Q: What surface does this nanobody cover on its target, an HTH cro/C1-type domain-containing protein from Sphingobium?

Target: MAAPISTDERSEHFAFCVQLFGGTTAFSRRLGIDERAIRRFINGERPISDGLLEDTAKALRLLIAEATTAEAQIAASLRAGSPFIE

Starting nanobody: QVQLVESGGGLVQAGGSLRLACIASGRSFRFYDYAWFRQAPGKEREFVAAIIAVGGSTYYGESVKGRFTISRDNAKNTVYLQMNRLKPEDTAVYFCAARKASYDSPDTESVYKFWGQGTQVTVSS

Predicted structure:
Amino acid sequence: MAAPISTDERSEHFAFCVQLFGGTTAFSRRLGIDERAIRRFINGERPISDGLLEDTAKALRLLIAEATTAEAQIAASLRAGSPFIE
Amino acid sequence: QVQLVESGGGLVQAGGSLRLACIASGRSFRFYDYAWFRQAPGKEREFVAAIIAVGGSTYYGESVKGRFTISRDNAKNTVYLQMNRLKPEDTAVYFCAARKASYDSPDTESVYKFWGQGTQVTVSS
């Protein structure tokens, strides 16, 4: 049986993802996870399941799609001219 | 655990420059926030600068803002502190510190769990 991945290793990756979303409140809103539970995952007080990592990855894919669309719209506006002048 | 080793300290004349380096090992470098703190003799440890894992946002203590620049090189697992226009009051032991990526204030010393040994910077008048 392979050695389990440490809680600290998953916690590091999870904390980075929470920071990507803008903090515990933003992450809680995106994933529907209580803010206290998020802090316990980050602090290593609670193990991070494969399911939580999968849900986090799904939320990231959605964020990427939304960000891509938003960026494309801004770029198109800048090519057509400056909206703040008008 | 994260191991931090500082280098680049030394003696410099007022108005001069130094670049400190902090090499990190033991864990994934890019998932951590890094900071520099300093402690002059007889004084409390003071926040100098921090760089955040996501987006690389930087933060500075008021006494160094505009003179010091923190940066990171993920390929070399190294954090730098470029110190320009040094003053005698910058004389201190400089410590590199790390924490897991966090939304807590970057200047809060207690959230940094990993610390280097410190490197002495002495600025002569």

A: Mainly a helix carrying acidic E9 and E12, then H13, F16, Q19 and L20, along with the following loop and nearby I42. Numbering is sequential along each chain, not an antibody scheme. All structures and outcomes here come from computational prediction rather than from an assay.

Q: The first step is F31H/V54I/K113R. The binder's F31 in CDR1 rests on the target's H13 and F16, V54 in CDR2 on F16, Q19 and L20, and K113 in CDR3 has no lasting contact. Is binding predicted to improve?

A: No, it is predicted to worsen, and no reliable pose emerges. Polar histidine or bulkier isoleucine may fit poorly around F16.

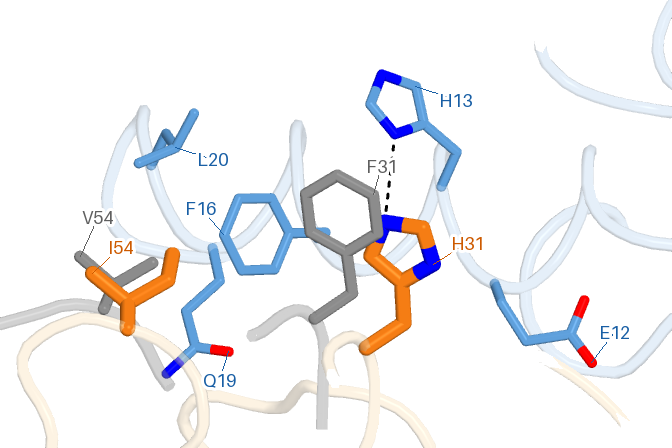
V54I and F31H near the target's H13, F16, Q19 and L20, with old side chains gray, new ones orange and target residues blue. The close-ups each come from a single predicted structure, whose polar contacts are dashed; the description keeps to bonds found in a majority of the models.

Q: Assess whether F31Y/Y32R/D33G damages binding. Beside F31, the binder's Y32 hydrogen-bonds to the target's E12, and D33 to Q19.

A: It does; predicted binding suffers badly, leaving no dependable pose. Glycine removes a hydrogen-bonding side chain and may loosen CDR1, but its share is not isolated.

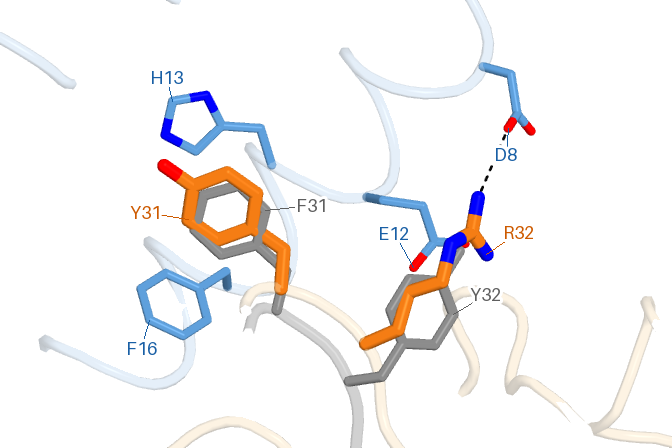
F31Y and Y32R near the target's E12, H13 and F16.

Q: Would ordering R27D/F31V/Y32S give me a better binder? Its R27 lies against the target's E9, while F31 and Y32 cover E12, H13 and F16.

A: No, a much worse one is expected, with no trustworthy placement. Plausibly, removing the rings uncovers the helix while aspartate repels its glutamates.

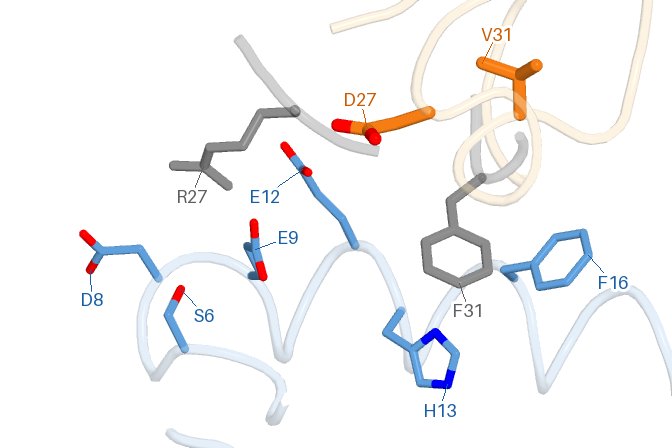
F31V and R27D near the target's E9, E12, H13 and F16.

Q: Does the nanobody bind better with F31Y/D33P/I52L? F31 meets the target's H13 and F16, D33 bonds to Q19, and I52 in CDR2 grazes Q19.

A: No, far worse in the prediction, and its position is uncertain. Proline cannot replace aspartate's hydrogen bond and may distort the loop. The starting design remains the current lead.

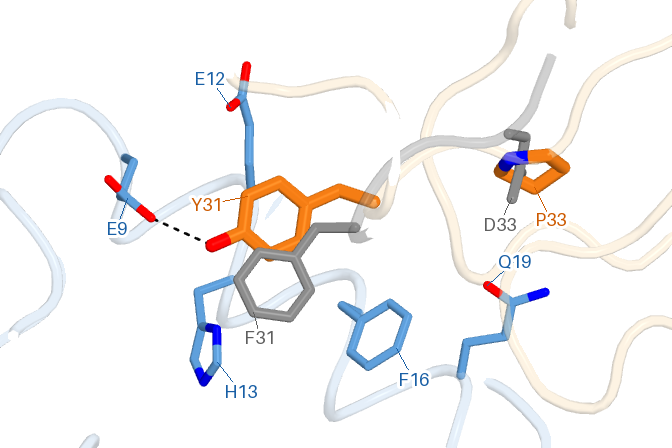
F31Y and D33P near the target's H13, F16 and Q19.

Q: Assess whether R30Q/I52L/Y103N damages binding. The binder's R30 and I52 skim the target's F16 and Q19, respectively. Y103 in CDR3 lies on G22 and G23, bonding to the G22 backbone.

A: It doesn't; predicted binding improves greatly, making this the current lead. N103 hydrogen-bonds to Q19, whose bonds to the V54 and S102 backbones disappear. Q30 remains marginal and L52 has no steady contact. A smaller polar residue may suit position 103, though the mutations share the credit.

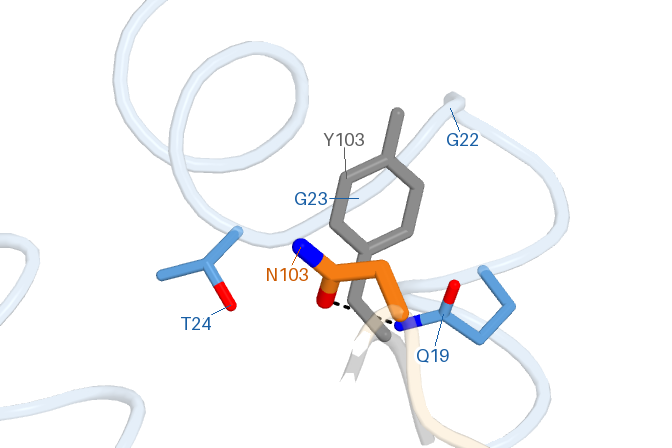
Y103N near the target's Q19, G22, G23 and T24.

Q: Would F31S/A53V/V54I give me a better binder than that? F31, A53 and V54 surround the target's F16, with V54 also reaching Q19 and L20.

A: No, a far worse one is predicted, without a credible pose. Serine probably leaves a gap, while the enlarged CDR2 residues may crowd F16.

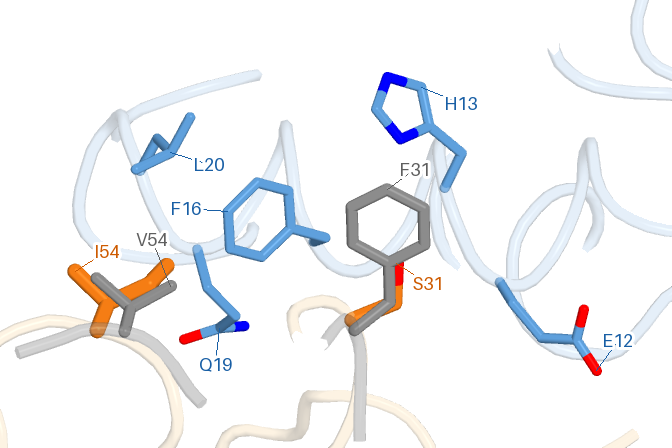
V54I and F31S near the target's H13, F16, Q19 and L20.

Q: Is binding better with Q30M/Y32H/A53W? The binder's Q30 brushes the target's F16, Y32 bonds to E12, and A53 sits against F16.

A: No, it is computed to be much worse, and the pose is unresolved. Tryptophan may not fit alanine's space, and histidine lacks tyrosine's reach.

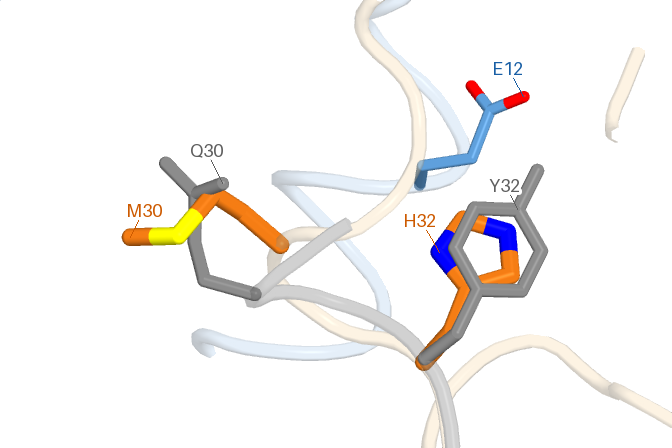
Q30M and Y32H near the target's E12, with the variant laid onto the earlier pose.

Q: Assess whether R27I/A101G/S102N damages binding. R27 lightly touches the target's P4 and E9. In CDR3, A101 rests on F16 and Q19, and S102 grazes Q19.

A: It does; modelled binding suffers. All the new residues make only glancing contact, and N103's backbone loses its bond to Q19, though S28's gains one to E12. Losing alanine's methyl group or arginine's charge could explain it.

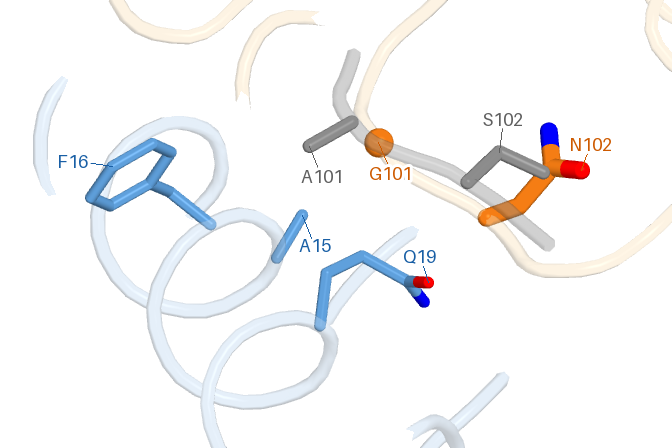
A101G and S102N near the target's A15, F16 and Q19.

Q: Would ordering S28T/F31Y/Y32R give me a better binder? These CDR1 residues all touch the target's E12, with Y32 hydrogen-bonding to it and F31 extending to H13 and F16.

A: Yes, a better one is predicted, and it becomes the current lead. T28 bonds to E12 and reaches E9, Y31 keeps H13 and F16, and R32 forms a salt bridge with E12. R27 gains bonds to the target's A3 and P4 backbones, while N103 loses a bond to Q19. Closer engagement of the glutamates probably helps. F31Y/Y32R fared badly alongside D33G, so context evidently matters.

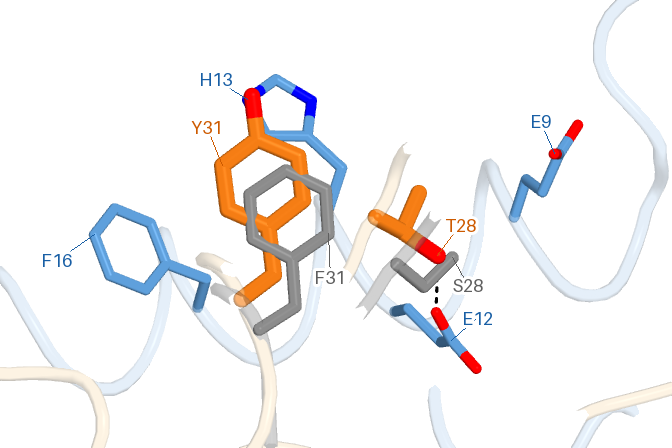
F31Y and S28T near the target's E9, E12, H13 and F16.

Q: Does it bind better with R27D/R32K/V54W? R27 and R32 form salt bridges with the target's E9 and E12, respectively, and V54 lies on F16, Q19 and L20.

A: No, far worse by prediction, with no convincing pose. Reversing the charge beside E9 and forcing tryptophan into valine's place are both plausible causes.

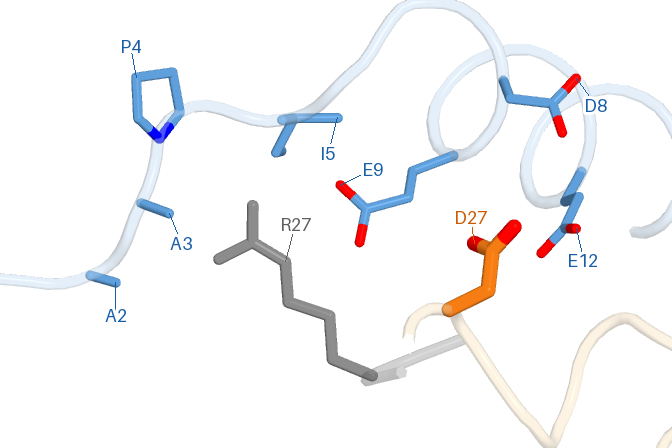
R27D near the target's A3, P4, I5 and E9, with the variant laid onto the earlier pose.

Q: Assess whether R27K/Y31D/R32T damages binding. The arginines pair with the target's E9 and E12, and Y31 covers H13 and F16.

A: It does; predicted binding falls sharply and the placement is unreliable. Lysine preserves one charge, but threonine removes another, and aspartate probably suits neither F16 nor the nearby acids.

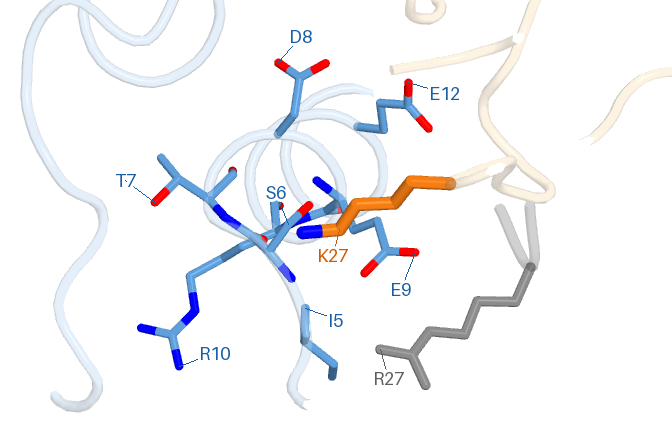
R27K near the target's I5, D8, E9 and E12, with the variant laid onto the earlier pose.

Q: Would R32Y/N103D/T108D give me a better binder? R32 pairs with the target's E12, N103's backbone bonds to Q19, and T108 in CDR3 has no regular contact.

A: Yes, a better one is expected, and it is now the current lead. Y32 hydrogen-bonds to E12 and Y31 adds I5 and E12, although R27 loses its A3 bond and A101 leaves F16. D103 lies on G23 and bonds to T24's side chain and backbone, while D108 has no steady partner. Aspartate accepts hydrogen bonds well, so this new anchor may contribute.

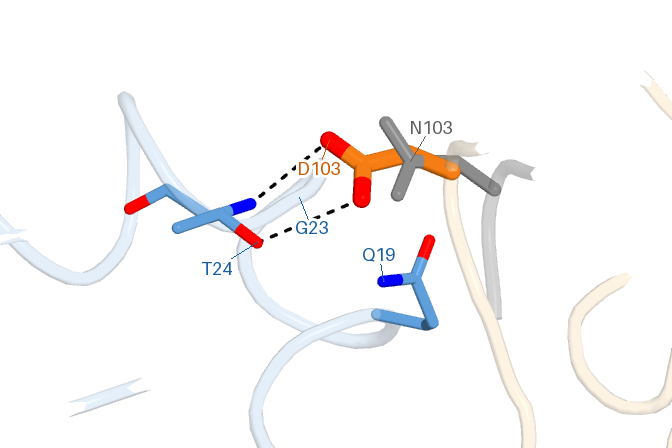
N103D near the target's Q19, G23 and T24.

Q: Is binding better with Y32R/S102N/D104T? Y32 bonds to the target's E12, S102 skims Q19, and D104 has no stable contact.

A: No, the prediction is worse. R32 restores the salt bridge, R27 regains A3 and A101 regains Q19, but Y31 loses I5. N102 and T104 add little. Tyrosine at 32 may seat CDR1 better here.

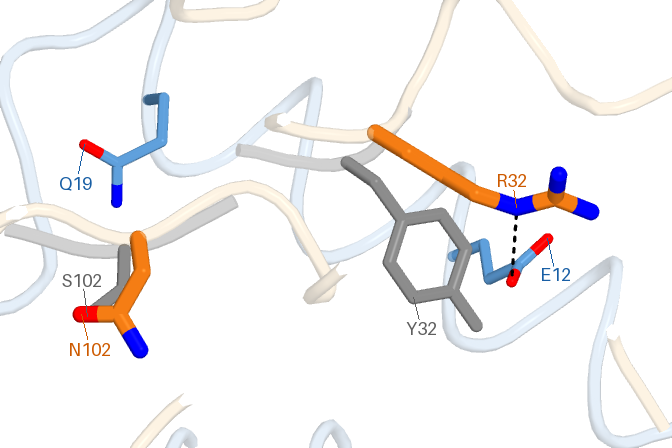
Y32R and S102N near the target's E12 and Q19.

Q: Assess whether R27H/S102I/D104N damages binding. R27 has its salt bridge with the target's E9, while S102 and D104 make little or no contact.

A: It does; computed binding suffers greatly. H27 only brushes E12, I102 skims Q19 and I42, and N104 has no steady partner. T28 gains a backbone bond to E12 but stops packing on the glutamates, and Y31 leaves I5. Shorter, mostly neutral histidine probably cannot hold E9.

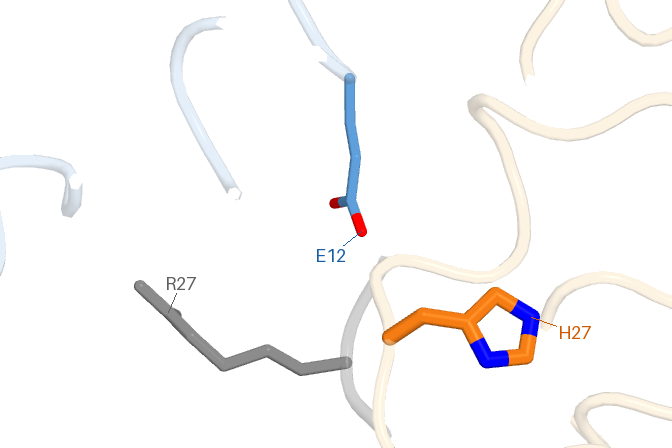
R27H near the target's E12, with the old binder laid onto the new pose.

Q: Would ordering Y31F/Y32R/D103N give me a better binder? Y31 spans the target's I5, E12, H13 and F16, Y32 bonds to E12, and D103 to T24.

A: No, a worse one is predicted. F31 misses I5, and N103 merely grazes Q19. R32's salt bridge and A101's added packing on F16 and Q19 apparently cannot make up for I5 and T24.

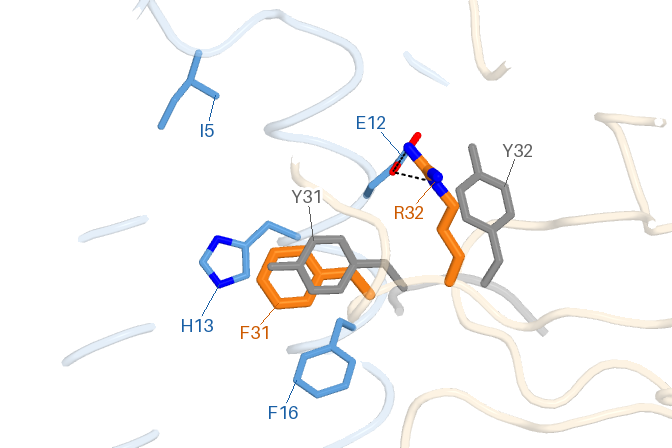
Y31F and Y32R near the target's I5, E12, H13 and F16.

Q: Does it bind better with T28P/Y31F/K100R? T28 bonds to the target's E12, Y31 reaches I5, and K100 in CDR3 bonds to S11 and the I42 backbone.

A: No, much worse as modelled. P28 scarcely meets E12, F31 misses I5, and R27 switches from E9 to E12. R100 keeps I42 but trades S11 for a salt bridge with D8. Proline, which donates no hydrogen bond, may unsettle CDR1.

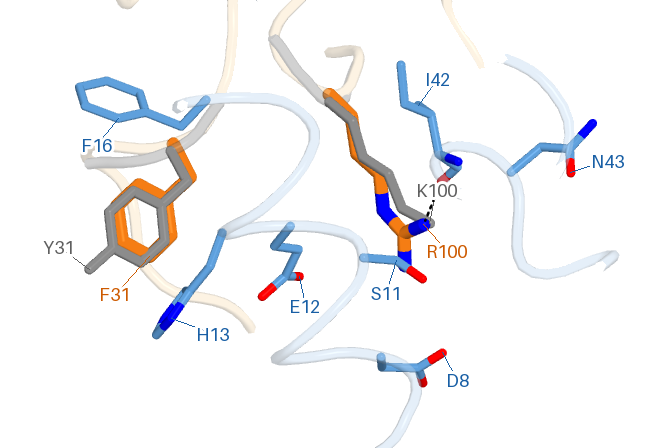
K100R and Y31F near the target's D8, S11, E12, F16 and I42.

Q: Assess whether T28D/Y31V/S102Y damages binding. T28 lies on the target's E9 and E12, Y31 stretches from I5 to F16, and S102 brushes Q19.

A: It does; predicted binding drops steeply. D28 bonds to H13 but sits close to E9, where like charges probably repel. V31 falls short of I5, and Y102 still only skims Q19.

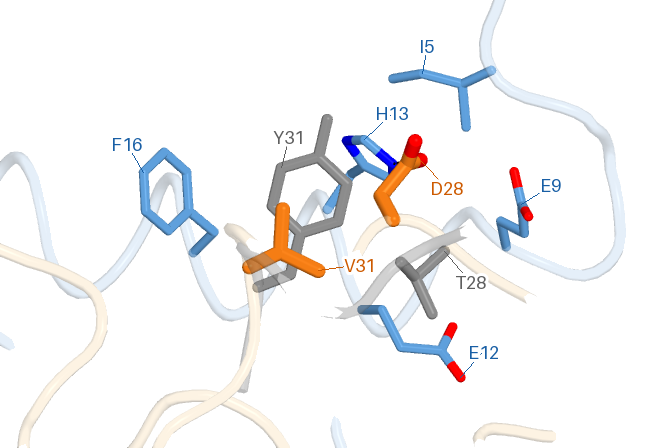
Y31V and T28D near the target's I5, E9, H13 and F16.

Q: Would Y32R/A101P/D103N give me a better binder? Y32 bonds to the target's E12, A101 rests on A15, and D103 holds G23 and T24.

A: No, a worse one is expected. R32 pairs with E12, P101 adds F16 and Q19, and N103 bonds to Q19 and the G22 backbone. However, the T24 bonds vanish, T28 and Y31 stop packing on E12, and Y31 leaves I5. Those losses seem to outweigh the gains.

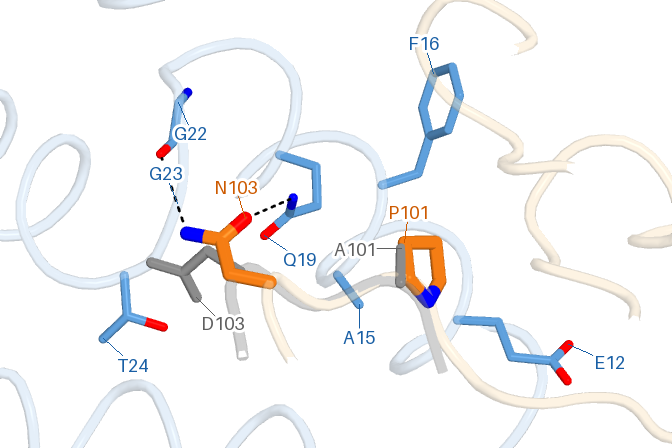
D103N and A101P near the target's A15, F16, Q19, G22 and T24.

Q: Is binding better with T28S/Y31F/Y32K? These binder residues all touch the target's E12, with T28 also on E9 and Y31 on I5, H13 and F16.

A: No, it is predicted to be far worse. S28 keeps the E12 hydrogen bond without the packing, and F31 retains only H13 and F16. Salt bridges form from K32 to E12 and K100 to D8, but charge pairing apparently cannot replace close fit.

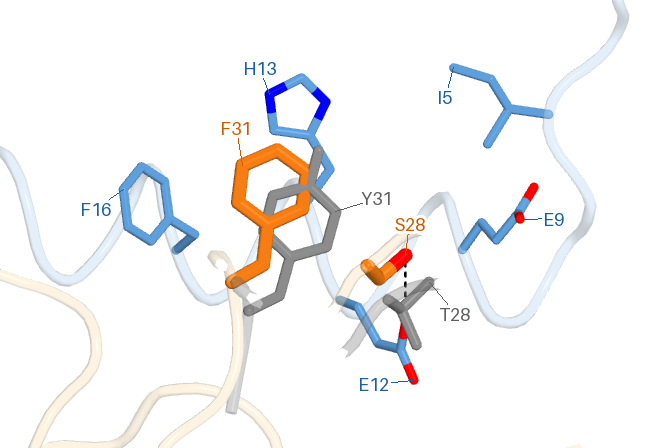
Y31F and T28S near the target's I5, E9, E12, H13 and F16.

Q: Which design comes out best?

A: The current lead, carrying S28T/R30Q/F31Y/I52L/Y103D/T108D relative to the start. Its predicted binding is far better, and its interface is modelled with confidence.

Final nanobody: QVQLVESGGGLVQAGGSLRLACIASGRTFQYYDYAWFRQAPGKEREFVAAILAVGGSTYYGESVKGRFTISRDNAKNTVYLQMNRLKPEDTAVYFCAARKASDDSPDDESVYKFWGQGTQVTVSS

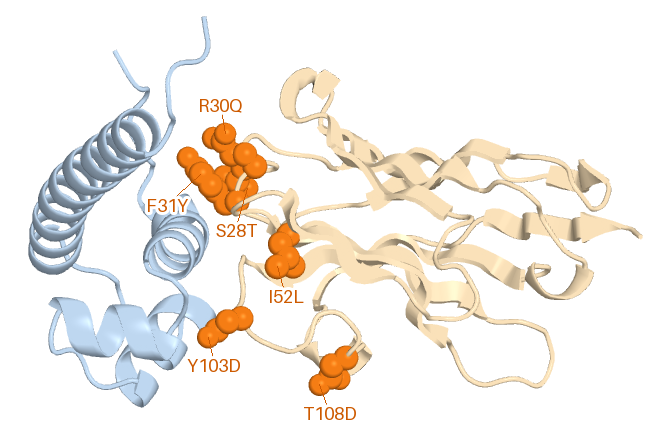
The whole final complex, with the target pale blue, the binder pale orange and side chains that differ from the start as orange spheres.

Q: What does this target want from a binder?

A: The predictions favor a CDR1 fitted closely to the acidic helix: arginine at 27 for the target's E9, threonine at 28 for E9 and E12, and tyrosine at 31 across I5, E12, H13 and F16. At 32, arginine can serve, but tyrosine bonding to E12 is preferred in the final setting.

They also favor small nonpolar A53 and V54 against the target's F16, K100 reaching S11 and I42, A101 on A15, and aspartate at 103 for T24.

They disfavor acids at 27 or 28, losing the aromatic ring at 31, bulk at 53 or 54, and glycine or proline at 33. Extra salt bridges alone are no sign of improvement. Because the mutations always come in groups, each single-position preference remains an inference.